# Mutating a minibinder against an ArsR-type protein

The surface this binder covers is a largely helical, hydrophobic patch with charged edges on an HTH ArsR-type domain-containing protein. It brings together the target's N-terminal segment, a long helix near its C-terminus and neighbouring loops.

Target sequence: MKHDVISALCNPVRLKLILCLARKSKNVQELIHTCGLSQSAVSQHLNKLRKAGLVKDRKEGLFIYYSLKYPKTAKIAEMVIKFTKEIRNEKQ

Starting binder, 68 residues: EEEEDEYEELEILLDVAERIVEEFPGEIDEELIEKLRYIKENKGDMSPYEFEEALAELFIEIIKELED

Structure prediction before any mutation:
Amino acid sequence: MKHDVISALCNPVRLKLILCLARKSKNVQELIHTCGLSQSAVSQHLNKLRKAGLVKDRKEGLFIYYSLKYPKTAKIAEMVIKFTKEIRNEKQ
Amino acid sequence: EEEEDEYEELEILLDVAERIVEEFPGEIDEELIEKLRYIKENKGDMSPYEFEEALAELFIEIIKELED
């Protein structure tokens, strides 16, 4: 569980999924379209984010919608992407 | 090779956490800042598992702090 949080922050695809969920919940098809990922990649990474406690799901009609458990996770993901790039450039 | 990269990633994330805290002066509780400093000073005495666990807790606490 706790180690899934760190692996998500180190994974560009999971960071992108977090950003795609920043403003509203989305089902898998909407995430495939918005993120430009395959169905299997979306499903795999969403499962990892749910196990990490960063994403929750809700059944609405025939679809399952995903949302951030903590909305500010999206802001943190933006900062992680930005600062990781900056720090790696400085170590060069 | 890949196993060695895990430790480097943890150190990068620690530096990231420090920069995040600096972006929100006065909004992050002093207890959390103390936790960050403890990790920085003691990571060399932590197993990789302990280091990763401490960072995970730190990031979750930062996220929760900013929700308030």

Binder helix 1 lies along the target's long helix, from Ile76 to Glu90, and also reaches target Ile6, Leu9 and Cys10. Binder helix 3 runs from the target's N-terminus to its Tyr70 and Lys72.

All structures and binding verdicts here are computed, with no experiment behind them. Each design carries mutations in the binder and is compared with its parent, the best design so far, called the incumbent.

## Glu52→Lys

Is this design predicted to bind less or more avidly than the incumbent? Far less avidly. Glu52 hydrogen-bonds to target His3. Lysine still rests against target His3 and Ile6 but loses that bond, which may matter more than the contact binder Glu53 gains with the histidine.

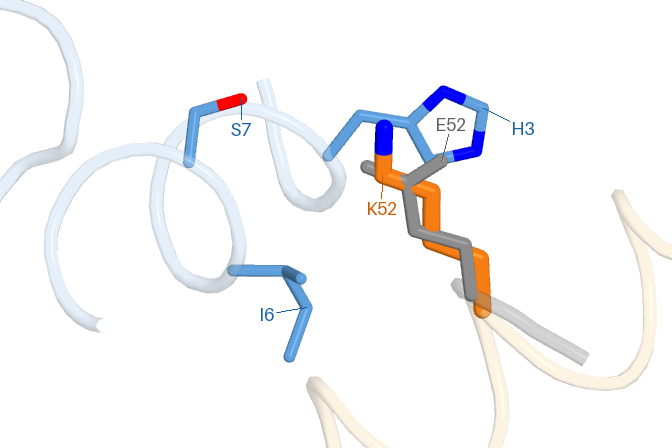
Glu52→Lys beside target His3, Ile6 and Ser7, with the old side chain gray, the new one orange and target residues blue. Dashes in these pictures mark polar contacts in a single prediction; a bond that most other predictions lack is treated as absent in the text.

## Ile12→Asn + Leu13→Phe + Ile60→Phe

Would you keep this design or drop it? Drop it; predicted binding suffers. Asn12 trades contacts with target Thr84 and Arg88 for a hydrogen bond to Lys91. Phe13 loses target Leu9, while Phe60 adds target Leu54 and Tyr70. The hydrogen bond to target His3 also disappears, and no single mutation can be blamed.

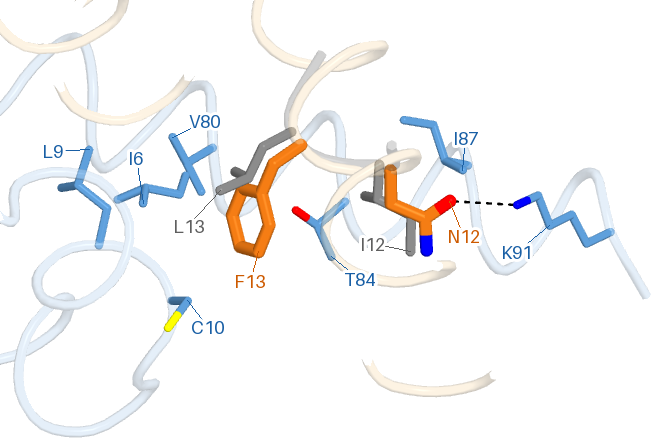
Leu13→Phe and Ile12→Asn with target Ile6, Leu9, Cys10, Ile87 and Lys91.

## Ile12→Asn + Leu13→Phe + Glu52→Gly

Before this goes on the order sheet, is it expected to hurt binding? Yes, badly. The binder cannot be placed reliably, so its new contacts are unknown. Glycine removes the side chain that meets target His3 and Ile6, and may also loosen binder helix 3.

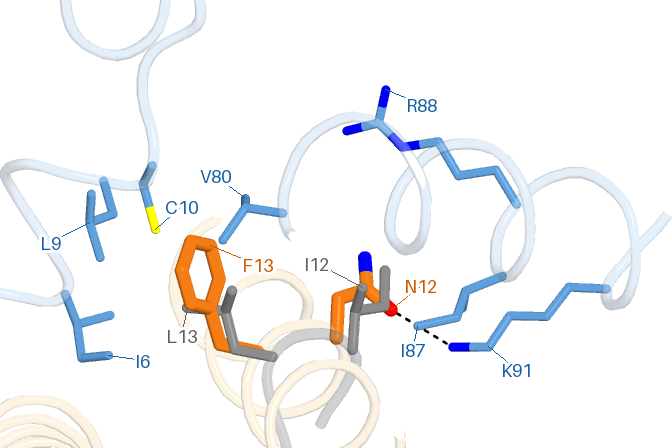
Leu13→Phe and Ile12→Asn with target Ile6, Cys10, Val80 and Ile87.

## Glu52→Tyr + Glu53→Gln + Glu57→Leu

If the budget covers only improvements, does this design qualify? It doesn't; predicted binding falls sharply. Tyr52 hydrogen-bonds to the backbone of target His3 and Ser7, but neutral Gln53 and Leu57 give up the glutamates' salt bridges to target Lys2. The lost charge pairing plausibly outweighs the new bonds.

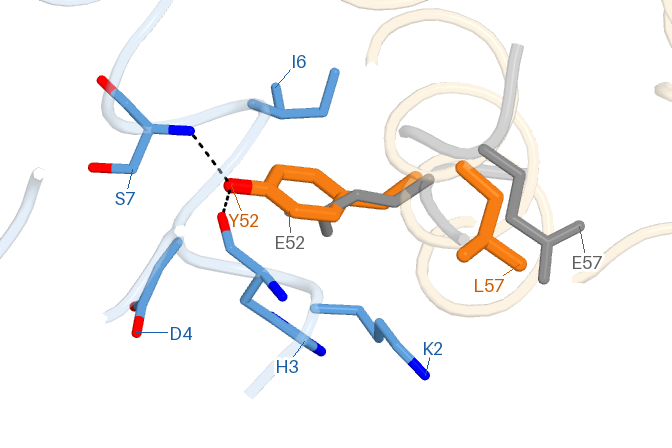
Glu52→Tyr and Glu57→Leu with target Lys2, His3, Ile6 and Ser7.

## Val16→Met + Tyr49→Ala + Ile62→Met

What is the computed verdict? Unfavorable: much weaker binding, with no dependable model of the complex. In the incumbent, Val16 sits among target Val80, Phe83 and Thr84, where a longer methionine may not fit. Ala49 also removes the ring that meets target His3, while Ile62 only grazes target Ile76 to begin with.

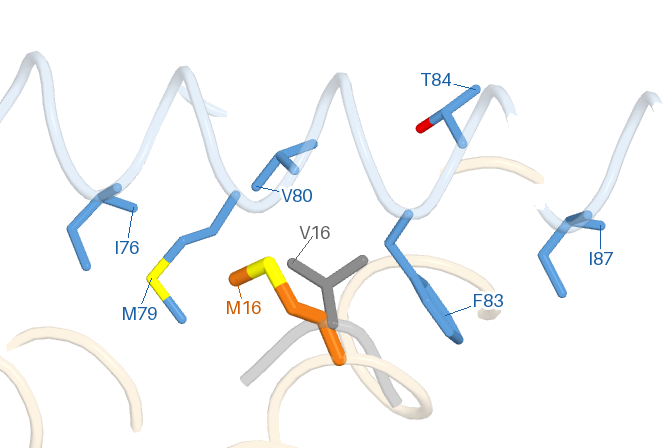
Val16→Met with target Val80, Phe83 and Thr84.

## Leu13→Phe + Glu52→Lys + Ala56→Ser

Compared with the incumbent, has predicted binding improved? Yes, and this design becomes the incumbent. Phe13 keeps leucine's contacts with target Ile6, Leu9 and Cys10 and extends to Val80. Lys52 leaves target His3 for a salt bridge with Asp4 and a hydrogen bond to Ser7. Ser56 hydrogen-bonds to the backbone of target Val5 and Ile6, at the start of a helix, which alanine's methyl cannot do.

The target's N-terminus now sits differently: binder Tyr49 meets target Met1 instead of His3, and binder Glu57 releases target Lys2. Since Lys52 alone fares so poorly, its effect seems to depend on its companions. All three mutations carry forward.

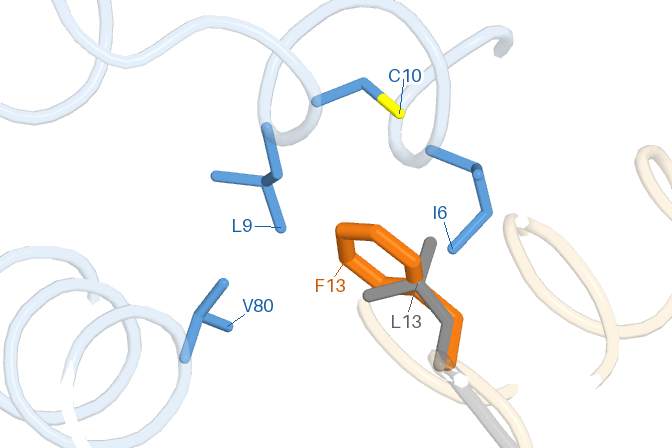
Leu13→Phe with target Ile6, Leu9, Cys10 and Val80.

## Ile12→Asn

Does the modelled design bind less or more avidly? About equally, so the incumbent stays. Ile12 touches target Thr84, Ile87 and Arg88, whereas asparagine only brushes Ile87. That packing appears dispensable here.

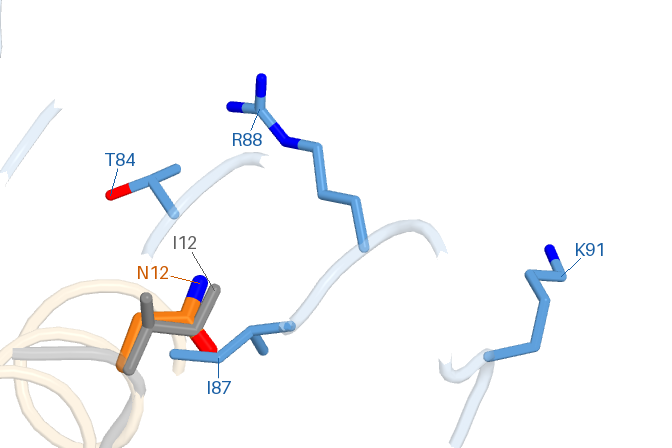
Ile12→Asn with target Thr84, Ile87, Arg88 and Lys91.

## Val16→Ala + Ile62→Pro + Glu67→Ala

Is this one to keep or drop? Drop it; predicted binding suffers greatly, and no trustworthy arrangement emerges. The alanines shorten side chains facing target Val80 and Phe83 on one side and Tyr70 and Lys72 on the other. Proline may distort binder helix 3, even from a position that scarcely meets the target.

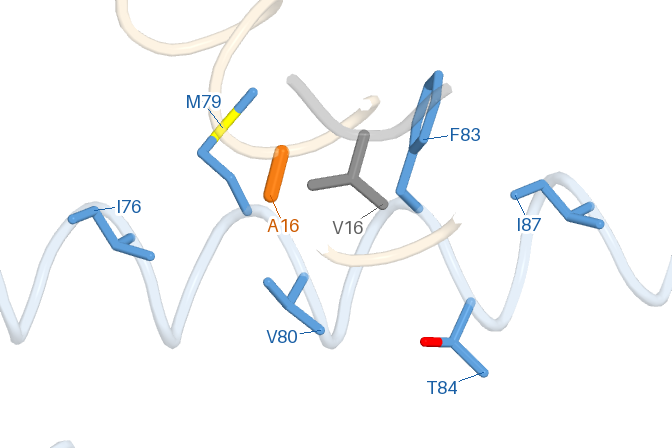
Val16→Ala with target Val80, Phe83 and Thr84.

## Ile60→Phe

Before ordering, should we expect this mutation to hurt binding? No, it is predicted to be essentially neutral. The ring keeps target Tyr70 and lies against His3, Val5 and Leu54. Losses elsewhere, including binder Phe59's contact with target Leu9, may offset the wider reach. Ile60 stays.

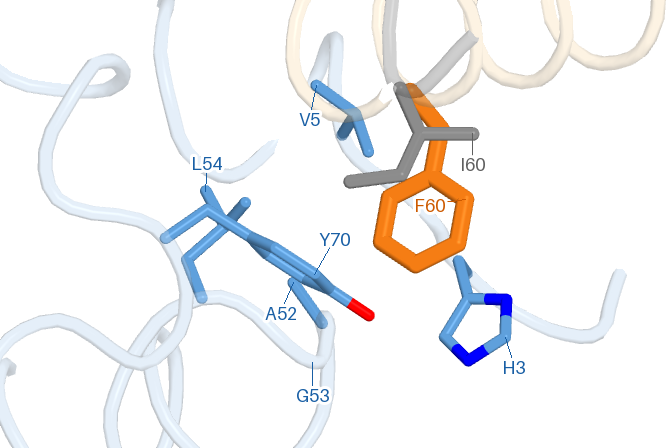
Ile60→Phe with target His3, Val5, Leu54 and Tyr70.

## Glu67→Asn

With funds only for tighter binders, does this one qualify? It doesn't; predicted binding is flat. Like glutamate, asparagine touches target Tyr70 and Lys72 and hydrogen-bonds to the latter's backbone, so the negative charge seems unnecessary.

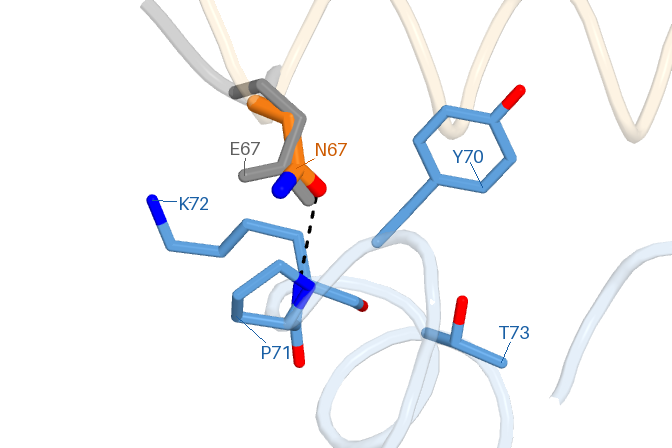
Glu67→Asn with target Tyr70, Pro71, Lys72 and Thr73.

## Phe24→Val + Ser56→Leu + Lys64→Phe

What verdict does the prediction give? Unfavorable: far weaker binding, with the binder's placement uncertain. Leu56 lacks the hydroxyl that bonds to the backbone of target Val5 and Ile6, and may crowd them. The other mutations alter the partners of target Met79 and Tyr70 and could share the blame.

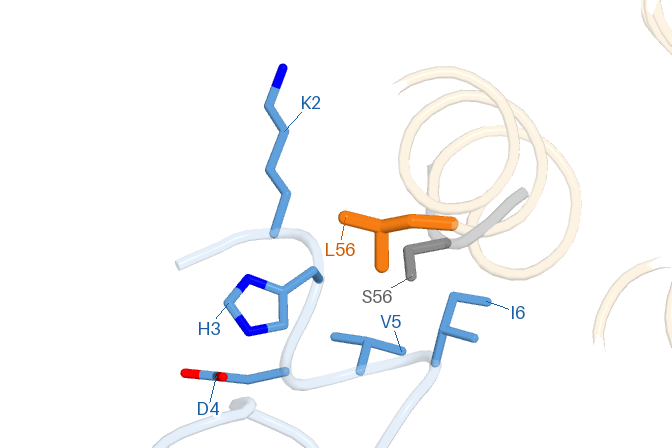
Ser56→Leu with target Asp4, Val5 and Ile6.

## Phe13→Trp + Glu57→Arg + Phe59→Trp

Does this design improve on the incumbent? No, predicted binding declines steeply. Both tryptophans keep the phenylalanines' partners, and Trp59 adds target Val80, while position 57 has no lasting contact before or after. However, binder Ile12 and Val16 lose target Thr84, and binder Arg19 loses target Ile87. The larger rings may be wedging binder helix 1 away.

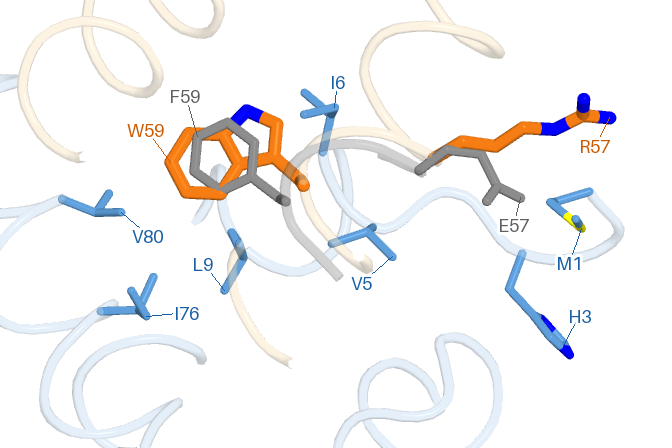
Phe59→Trp and Glu57→Arg with target Ile6, Leu9, Ile76 and Val80.

## Arg19→Tyr + Glu53→Asp + Ile63→Ala

Should we expect less or more avid binding? Far less, by prediction, and the new contacts cannot be read reliably. Tyrosine cannot replace Arg19's salt bridges to target Glu86 and Glu90, and alanine is unlikely to fill Ile63's place among target Tyr70, Thr73 and Ile76. Asp53 also shortens a side chain that touches target Met1.

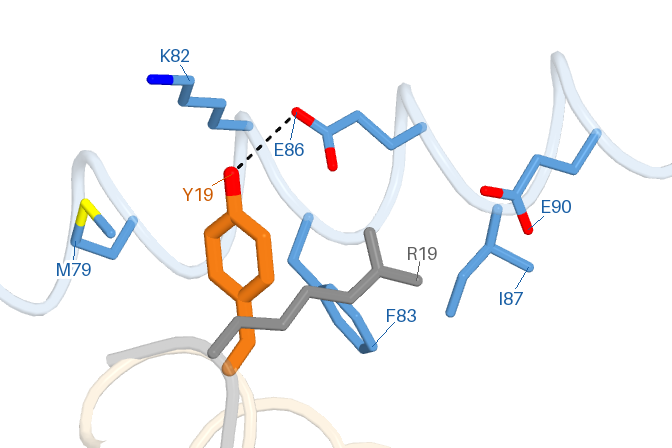
Arg19→Tyr with target Phe83, Glu86, Ile87 and Glu90.

## Glu67→Ser

Would you keep this mutation or drop it? Keep it; predicted binding improves, making this the incumbent. Serine retains glutamate's contacts with target Tyr70 and Lys72, including the backbone hydrogen bond, so the contacts do not explain the gain. Nor does charge removal alone, since asparagine makes no real difference. Serine's small size may suit this edge.

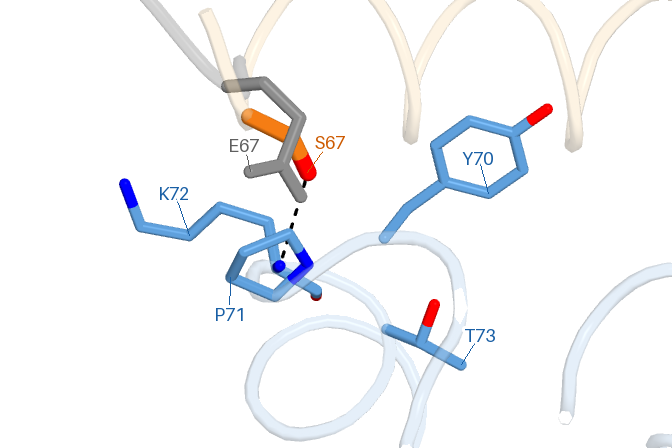
Glu67→Ser with target Tyr70, Pro71, Lys72 and Thr73.

## Glu57→Asp

Before it joins an order, does this mutation harm predicted binding? No, it is essentially neutral. Neither acid holds a stable contact with the target, which probably explains the indifference. Glu57 stays.

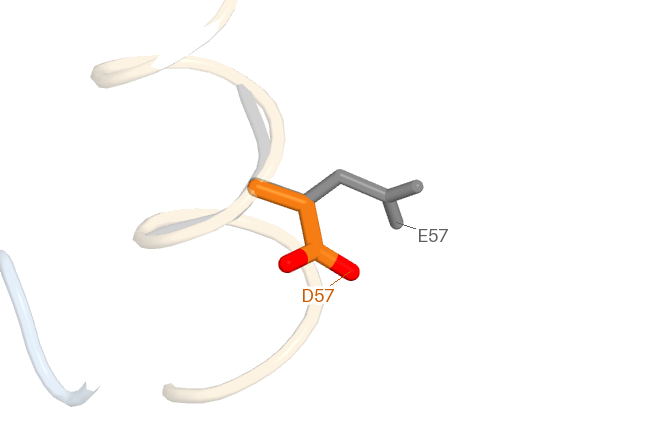
Glu57→Asp, with no target residue near enough to draw.

## Ile60→Lys + Ile63→Ala + Leu66→Ile

On a budget reserved for gains, does this design qualify? It doesn't; modelled binding drops heavily. Lys60 loses target Val5, Ala63 loses target Thr73 and Ile76, and the backbone at binder position 66 no longer hydrogen-bonds to target Lys72. Contacts with target Met1 vanish too, suggesting a looser fit along binder helix 3.

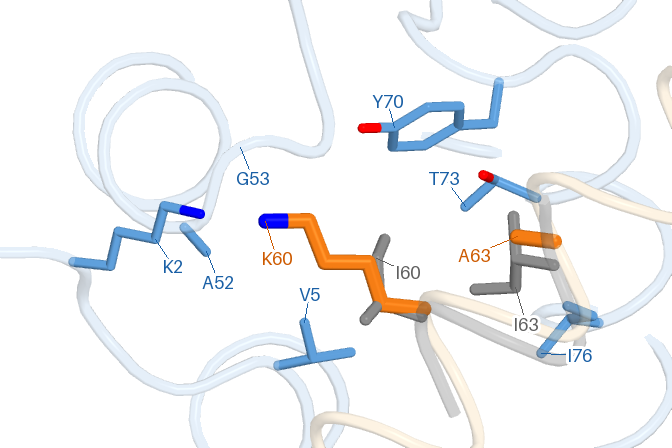
Ile63→Ala and Ile60→Lys with target Val5, Tyr70, Thr73 and Ile76.

## Ile20→Phe + Phe24→Ile + Lys52→Ser

What is the verdict on predicted binding? Unfavorable: much weaker, with no convincing bound structure. Ile20 normally nestles against target Ile76, Met79 and Phe83, and binder Phe24 also meets that methionine, so reshaping both may spoil the fit. Ser52 cannot form lysine's salt bridge to target Asp4.

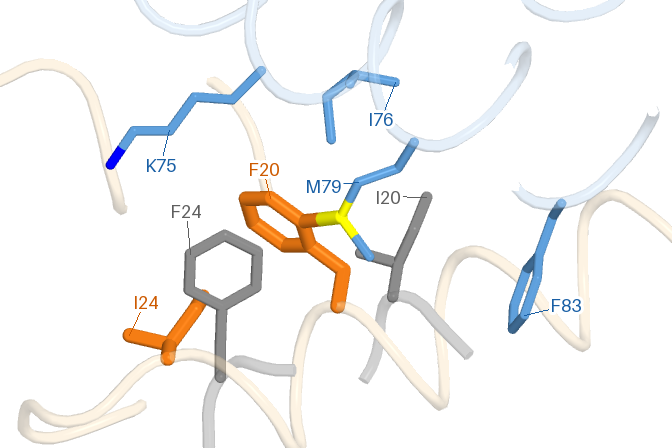
Ile20→Phe and Phe24→Ile with target Lys75, Ile76, Met79 and Phe83.

## Glu9→Met

Has computed binding improved over the incumbent? No, it is on a par, and Glu9 stays. Glutamate touches target Cys10 and forms a salt bridge with Arg88, whereas methionine leans on target Ile6. The exchange appears roughly even.

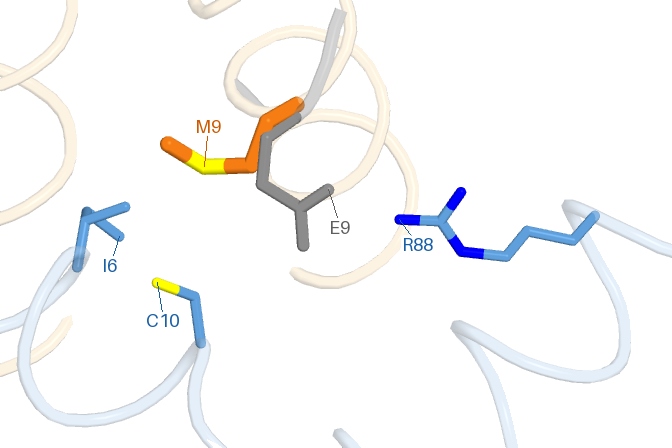
Glu9→Met with target Ile6, Cys10 and Arg88.

## Phe13→Tyr

Is this design expected to bind less or more avidly? About equally, so Phe13 stays. Tyrosine keeps target Ile6 and Cys10 but swaps Leu9 and Val80 for Thr84, perhaps because its hydroxyl prefers a more polar neighbour.

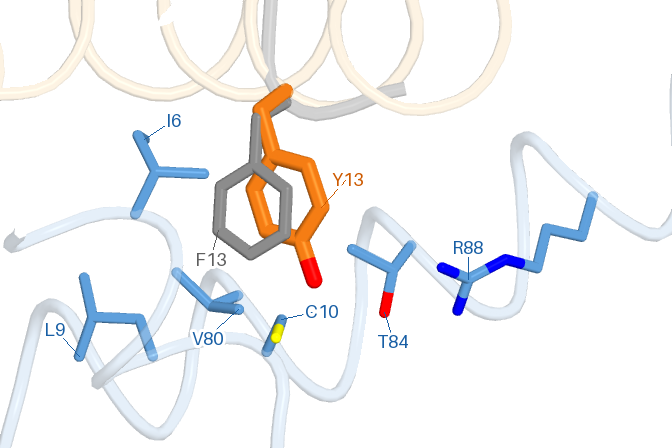
Phe13→Tyr with target Ile6, Leu9, Cys10, Val80 and Thr84.

## What this target wants from a binder

The best design carries Leu13→Phe + Glu52→Lys + Ala56→Ser + Glu67→Ser. Its interface is modelled with confidence, and its predicted binding is far better than the starting design's.

Final sequence: EEEEDEYEELEIFLDVAERIVEEFPGEIDEELIEKLRYIKENKGDMSPYEFKEALSELFIEIIKELSD

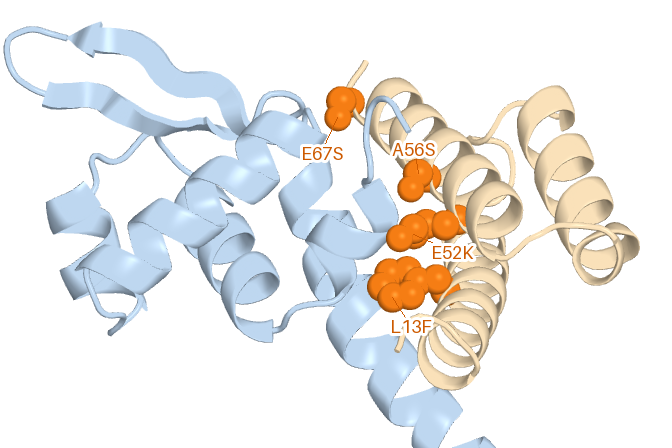
The final complex, with the target pale blue, the binder pale orange and side chains that differ from the start as orange spheres.

The predictions favor a hydrophobic centre in which binder Phe13, Val16, Ile20, Phe59 and Ile63 cover target Ile6, Leu9, Ile76, Val80 and Phe83. Around it, they favor matched polar groups: binder Arg19 opposite target Glu86 and Glu90, binder Lys52 opposite target Asp4, and small serines at binder positions 56 and 67 bonding to the target's backbone. Phe13, Lys52 and Ser56 are supported as a set, and only Ser67 shows a gain on its own.

Asn12, Phe60, Asp57, Met9 and Tyr13 are each tolerated in the binder without predicted benefit. The predictions disfavor Lys52 without its companions, as well as designs that put tryptophans in the centre, resize Val16 or Ile20, shrink Ile63, put leucine at 56, strip several salt bridges, or place glycine or proline in helix 3. Those latter warnings come from combined mutations, so the cost of each alone remains uncertain.